# Interface replacements in an antibody Fv designed against phosphoribosyl-AMP cyclohydrolase

Target, from Nitratidesulfovibrio vulgaris: MTAFVPDFGKAGGLVPAIAQDADTGEVLMMAWMNAEAFEMTLKTGEAHYFSRSRGRLWHKGGTSGHTQHIRAVRLDCDSDTILLLVEQRGGAACHEGYRSCFYREMKDGEVSICSPKVFDPKEVYK

Starting Fv: VH: EVQLVQSGAEVKKPGSSVKVSCKASGGTVSSRMASWVRQAPGQGLEWMGVIYLLVDATNYAQKFQGRVTITADESTSTAYMELSSLRSEDTAVYYCARYVKDPKHDNYEYWGQGTLVTVSS VL: NFMLTQPHSVSESPGKTVTISCTRSSGNIGSMYVQWYQQRPGSAPTTVIYENDKRPSGVPDRFSGSIDSSSNSASLTISGLKTEDEADYYCQSGDDSLKSYVFGGGTKLTVL

The site centred on a target helix spanning A35 to T44, which presented acidic E36 and E39, basic K43, and nonpolar F38, M40 and L42. The binder's light chain (LC) met the start of this helix, and its heavy chain (HC) covered the far end and nearby target E46, I70 and V73.

Each chain is numbered sequentially, without an antibody numbering scheme. All structures and binding effects are computational predictions, not experimental findings. Each design was made from, and compared with, the best one so far, termed the reference.

## HC T58Y and LC E51W

The predicted outcome of HC T58Y with LC E51W was a large loss of affinity. HC T58 in CDR-H2 had only grazed target M1 and T2, and LC E51 in CDR-L2 had grazed target M40. The two bulky aromatics may have been hard to accommodate, but the complex could not be modelled reliably, so the cause remained uncertain. Neither replacement was kept.

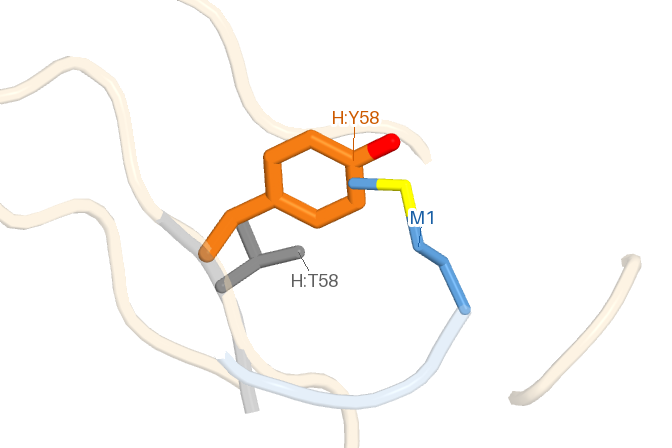
HC T58Y beside target M1, with the old side chain in gray, the new one in orange and the target in blue. Here and below, any dashes link polar atoms that lie close in one sampled model; some don't hold up in repeat predictions, and the text doesn't count them.

## HC Y99D and LC S31Y

Relative to the reference, HC Y99D with LC S31Y gave a poorer predicted binder. In CDR-H3, HC Y99 had rested against target K43 and T44, whereas the short aspartate scarcely reached K43. LC Y31 gained a backbone hydrogen bond with target N34, packing on F50 and a hydrogen bond to R52. The lost aromatic packing may have outweighed these gains, and the pair was discarded.

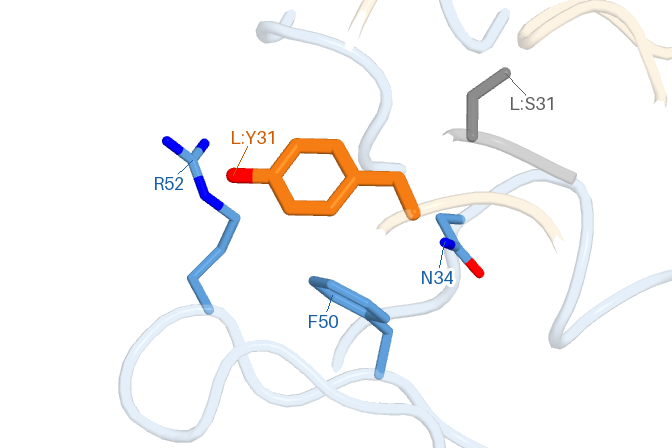
LC S31Y with target N34, F50 and R52.

## LC S97L

The binder with LC S97L was predicted to be comparable to the reference. This CDR-L3 serine had brushed target V5, while leucine packed against target F8. Contacts elsewhere were both gained and lost, the losses including LC Y33 on target M40, and may have cancelled out. The starting design remained the reference.

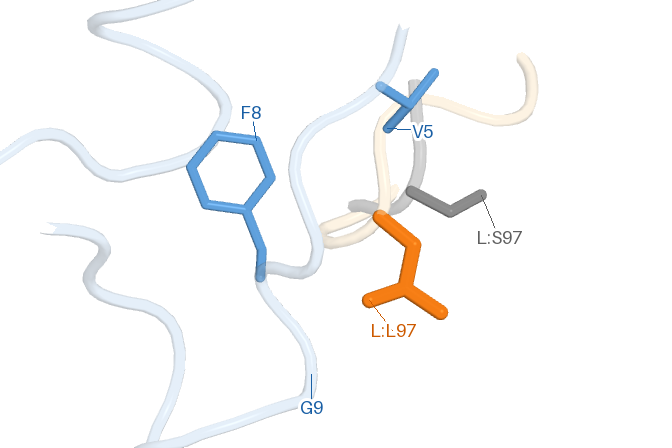
LC S97L with target V5, F8 and G9.

## LC M32R and LC D96E

With LC M32R and LC D96E, the Fv was expected to bind far better than the reference. In CDR-L1, LC M32 had lain against target A35 and E36. Arginine kept the E36 packing and formed salt bridges with target E36 and E39. LC position 96 stayed at the fringe of target F8 and A35. Charge pairing with the acidic helix face was a plausible explanation, although the replacements were not separated. Both entered the new reference.

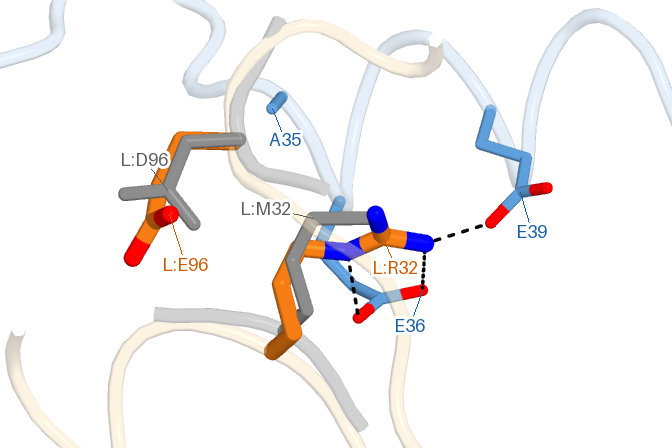
LC M32R and LC D96E with target A35, E36 and E39.

## LC S97L alongside LC R32 and E96

The computed verdict on LC S97L in this background was a slightly improved binder. Leucine again exchanged a glancing contact with target V5 for packing on F8, this time without changes elsewhere, which may explain the small benefit. It was carried forward.

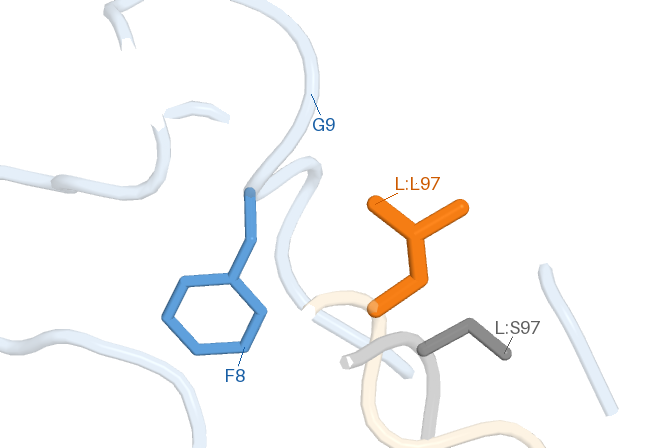
LC S97L with target F8 and G9.

## HC Y99W and HC K101D

For HC Y99W with HC K101D, the prediction was essentially unchanged affinity. Tryptophan preserved the packing on target K43 and T44. Aspartate gave up the lysine's salt bridge to target E46 and its packing on T44. New CDR-H2 contacts with target M1, T2 and F4 may have compensated. The pair was not adopted.

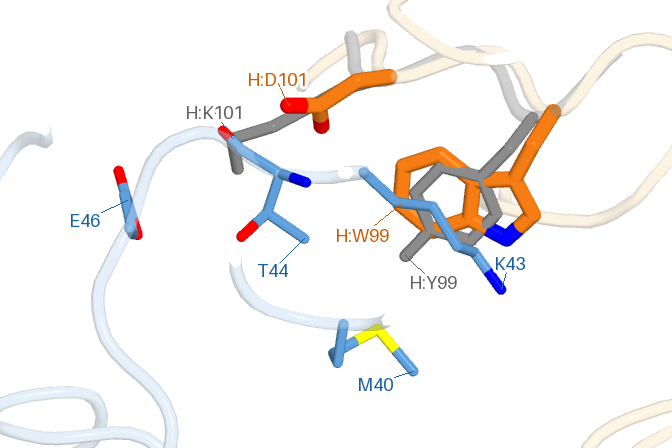
HC Y99W and HC K101D with target M40, K43, T44 and E46.

## LC K99L

Compared with the reference, LC K99L made the Fv a better predicted binder. The CDR-L3 lysine had made no persistent target contact, whereas leucine settled against target V5, A35 and F38, a nonpolar patch that probably suited its branched hydrocarbon side chain. Neighbouring LC L98 withdrew from target F38 and E39, while HC A57 gained packing on target F4, as did LC R32 on target A35. This design became the reference.

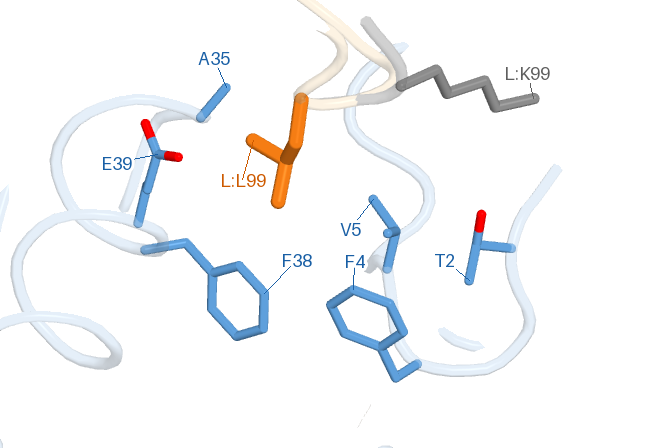
LC K99L with target T2, F4, V5, A35, F38 and E39.

## LC L98G

The binder with LC L98G was modelled as a slightly weaker hit than the reference. Leucine had only skimmed target M1 and V5, and glycine likewise skimmed V5 and A35. Adjacent LC L99, however, lost target V5 and gained E39, suggesting that a more flexible backbone let the loop shift. Leucine was retained.

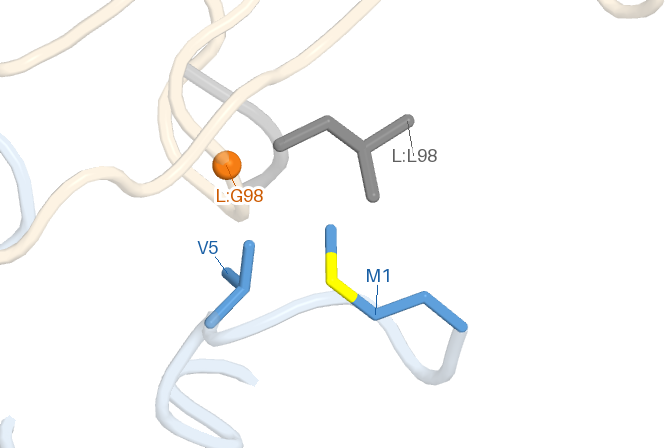
LC L98G with target M1 and V5.

## LC R32H

With LC R32H, the Fv was expected to bind far more poorly than the reference. Histidine lay only loosely near target E36 and L57, without arginine's salt bridges to E36 and E39. LC Y33 also lost its backbone hydrogen bond and packing with target E36. Shorter and mostly uncharged, histidine apparently could not engage the acidic pair, and arginine stayed.

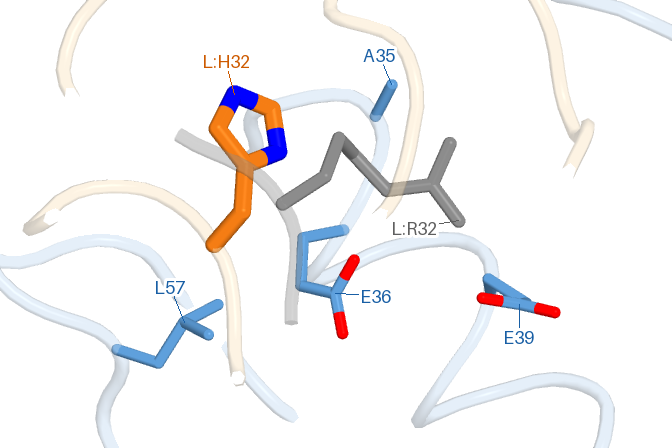
LC R32H with target A35, E36, E39 and L57.

## HC M33G and LC E96D

The variant carrying HC M33G and LC E96D was computed to be a severely impaired binder. Glycine removed the CDR-H1 methionine's packing on target K43, while LC position 96 stayed marginal to target F8 and A35. Elsewhere, LC Y101 lost its hydrogen bond and packing with target E39. These losses may have contributed, but neither replacement could be singled out, and both were rejected.

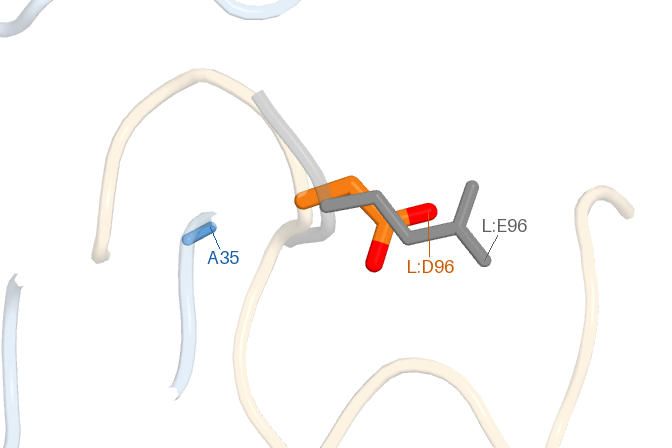
LC E96D with target A35.

## HC D106K and LC S31G

The predicted result of HC D106K with LC S31G was a loss of affinity. HC position 106 had no lasting target contact with either side chain, and LC position 31 remained at the edge of target N34 and E36. These direct contacts did not explain the result, although nearby LC R32 lost its packing on target A35. The reference stood.

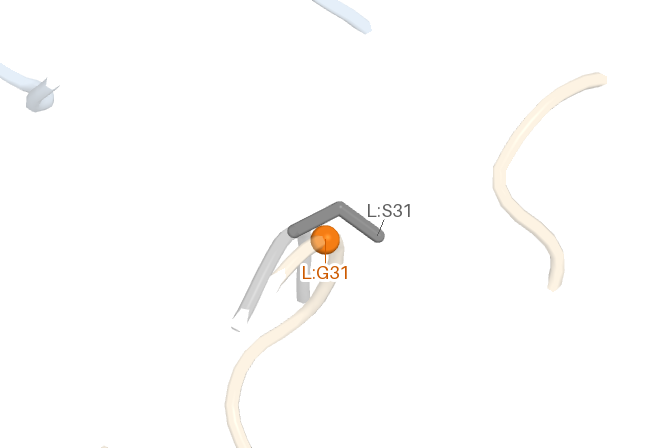
LC S31G, with no target residue close enough to be drawn.

## HC Y52R

Relative to the reference, HC Y52R produced a far poorer predicted binder. The CDR-H2 tyrosine had fitted against target F4, E39, L42 and K43 while hydrogen-bonding to E39. Arginine offered only a salt bridge to that glutamate, which apparently could not replace the ring's broad packing. Tyrosine was kept.

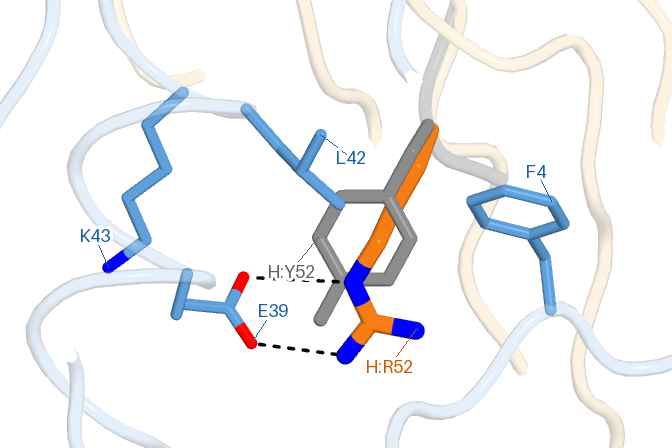
HC Y52R with target F4, E39, L42 and K43.

## LC L97D

The binder with LC L97D was a hit of comparable predicted strength to the reference. Leucine's packing on target F8 gave way to faint contacts with target V5, P6, F8, G9 and A35, while CDR-H2 gained contacts with target M1. Tolerance of such different chemistry suggested that the F8 packing contributed little. The replacement was not adopted.

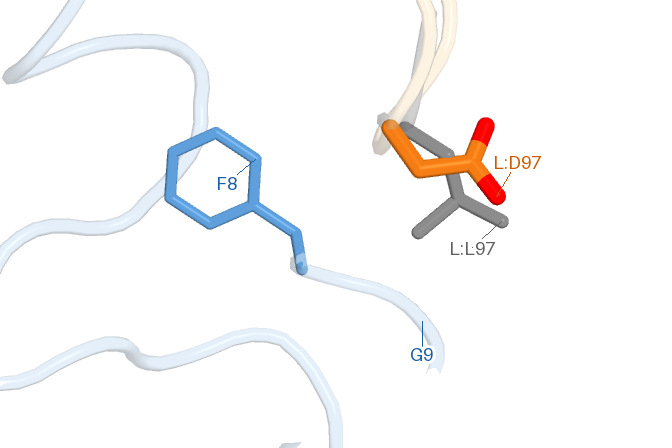
LC L97D with target F8 and G9.

## HC R32W

With HC R32W, the Fv was expected to bind less well than the reference. Tryptophan kept this CDR-H1 position against target K43 and T44 and also reached G45. Among other shifts, however, HC A57 lost target F4, LC Y33 lost target M40 and LC L99 lost target V5. The bulky ring may have altered how the Fv sat, and it was discarded.

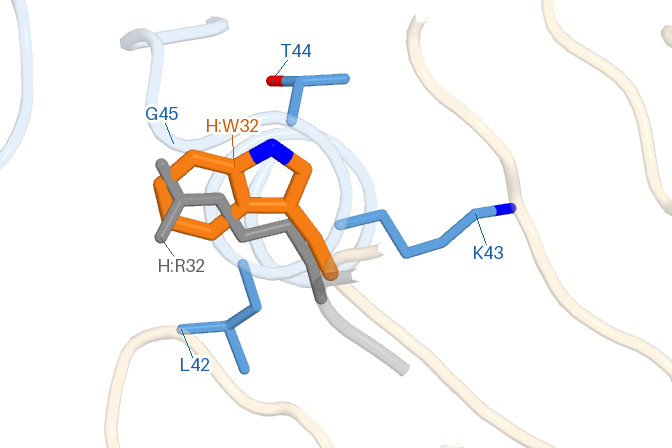
HC R32W with target L42, K43, T44 and G45.

## HC M33G and LC Y33F

The computed verdict on HC M33G with LC Y33F was a roughly equivalent binder. Glycine again abolished the methionine's packing on target K43, although HC Y99 now hydrogen-bonded to that lysine. LC F33 preserved the backbone hydrogen bond to target E36 and the packing on E36 and M40, and added L57, so the tyrosine hydroxyl appeared dispensable. The earlier loss with HC M33G may therefore have involved LC E96D, or been offset here by the new contacts. The reference was unchanged.

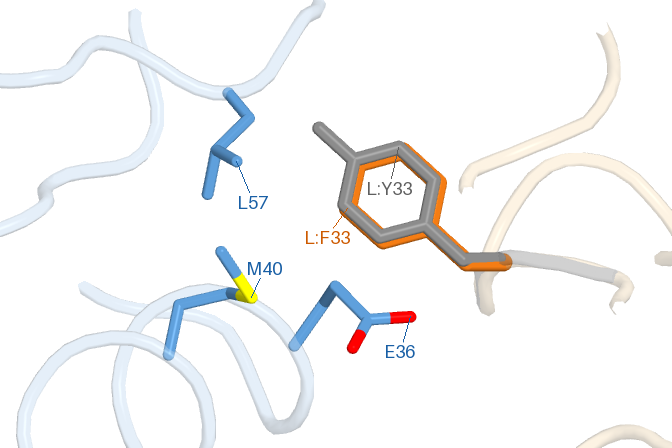
LC Y33F with target E36, M40 and L57.

## Final design

The best design carried LC M32R, D96E, S97L and K99L with an unaltered HC. It was predicted to bind far better than the starting Fv, through a confidently modelled interface.

Final Fv: VH: EVQLVQSGAEVKKPGSSVKVSCKASGGTVSSRMASWVRQAPGQGLEWMGVIYLLVDATNYAQKFQGRVTITADESTSTAYMELSSLRSEDTAVYYCARYVKDPKHDNYEYWGQGTLVTVSS VL: NFMLTQPHSVSESPGKTVTISCTRSSGNIGSRYVQWYQQRPGSAPTTVIYENDKRPSGVPDRFSGSIDSSSNSASLTISGLKTEDEADYYCQSGDELLLSYVFGGGTKLTVL

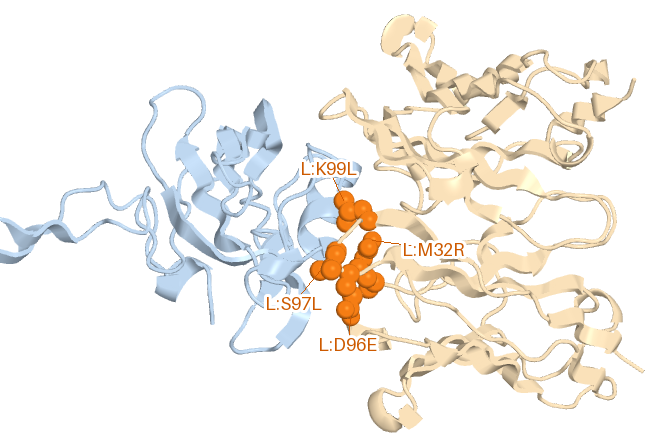
The final complex, with the target in pale blue, the binder in pale orange and side chains differing from the start as orange spheres.

## What the predictions favored at this site

On the LC, the predictions favored a long, positive side chain at position 32, where arginine bridged target E36 and E39, and a nonpolar one at position 99, where leucine covered target V5, A35 and F38. Aromatics at LC 33 and 101 also engaged the glutamates. Leucines at LC 97 and 98 offered at most slight advantages, and LC E96 appeared worth retaining, although its effect was never isolated.

On the HC, they favored tyrosine at position 52, combining broad packing with a hydrogen bond to target E39. Arginine at HC 32 and, less certainly, an aromatic at HC 99 suited target K43 and T44. HC L54 and V55 covered target L42 but were never varied.

The changes to avoid were histidine at LC 32, tryptophan at HC 32, paired bulky aromatics at HC 58 and LC 51, and HC D106K combined with LC S31G. Designs that traded a well-packed ring for a charged side chain had weaker predicted binding, even when the new charge complemented the target.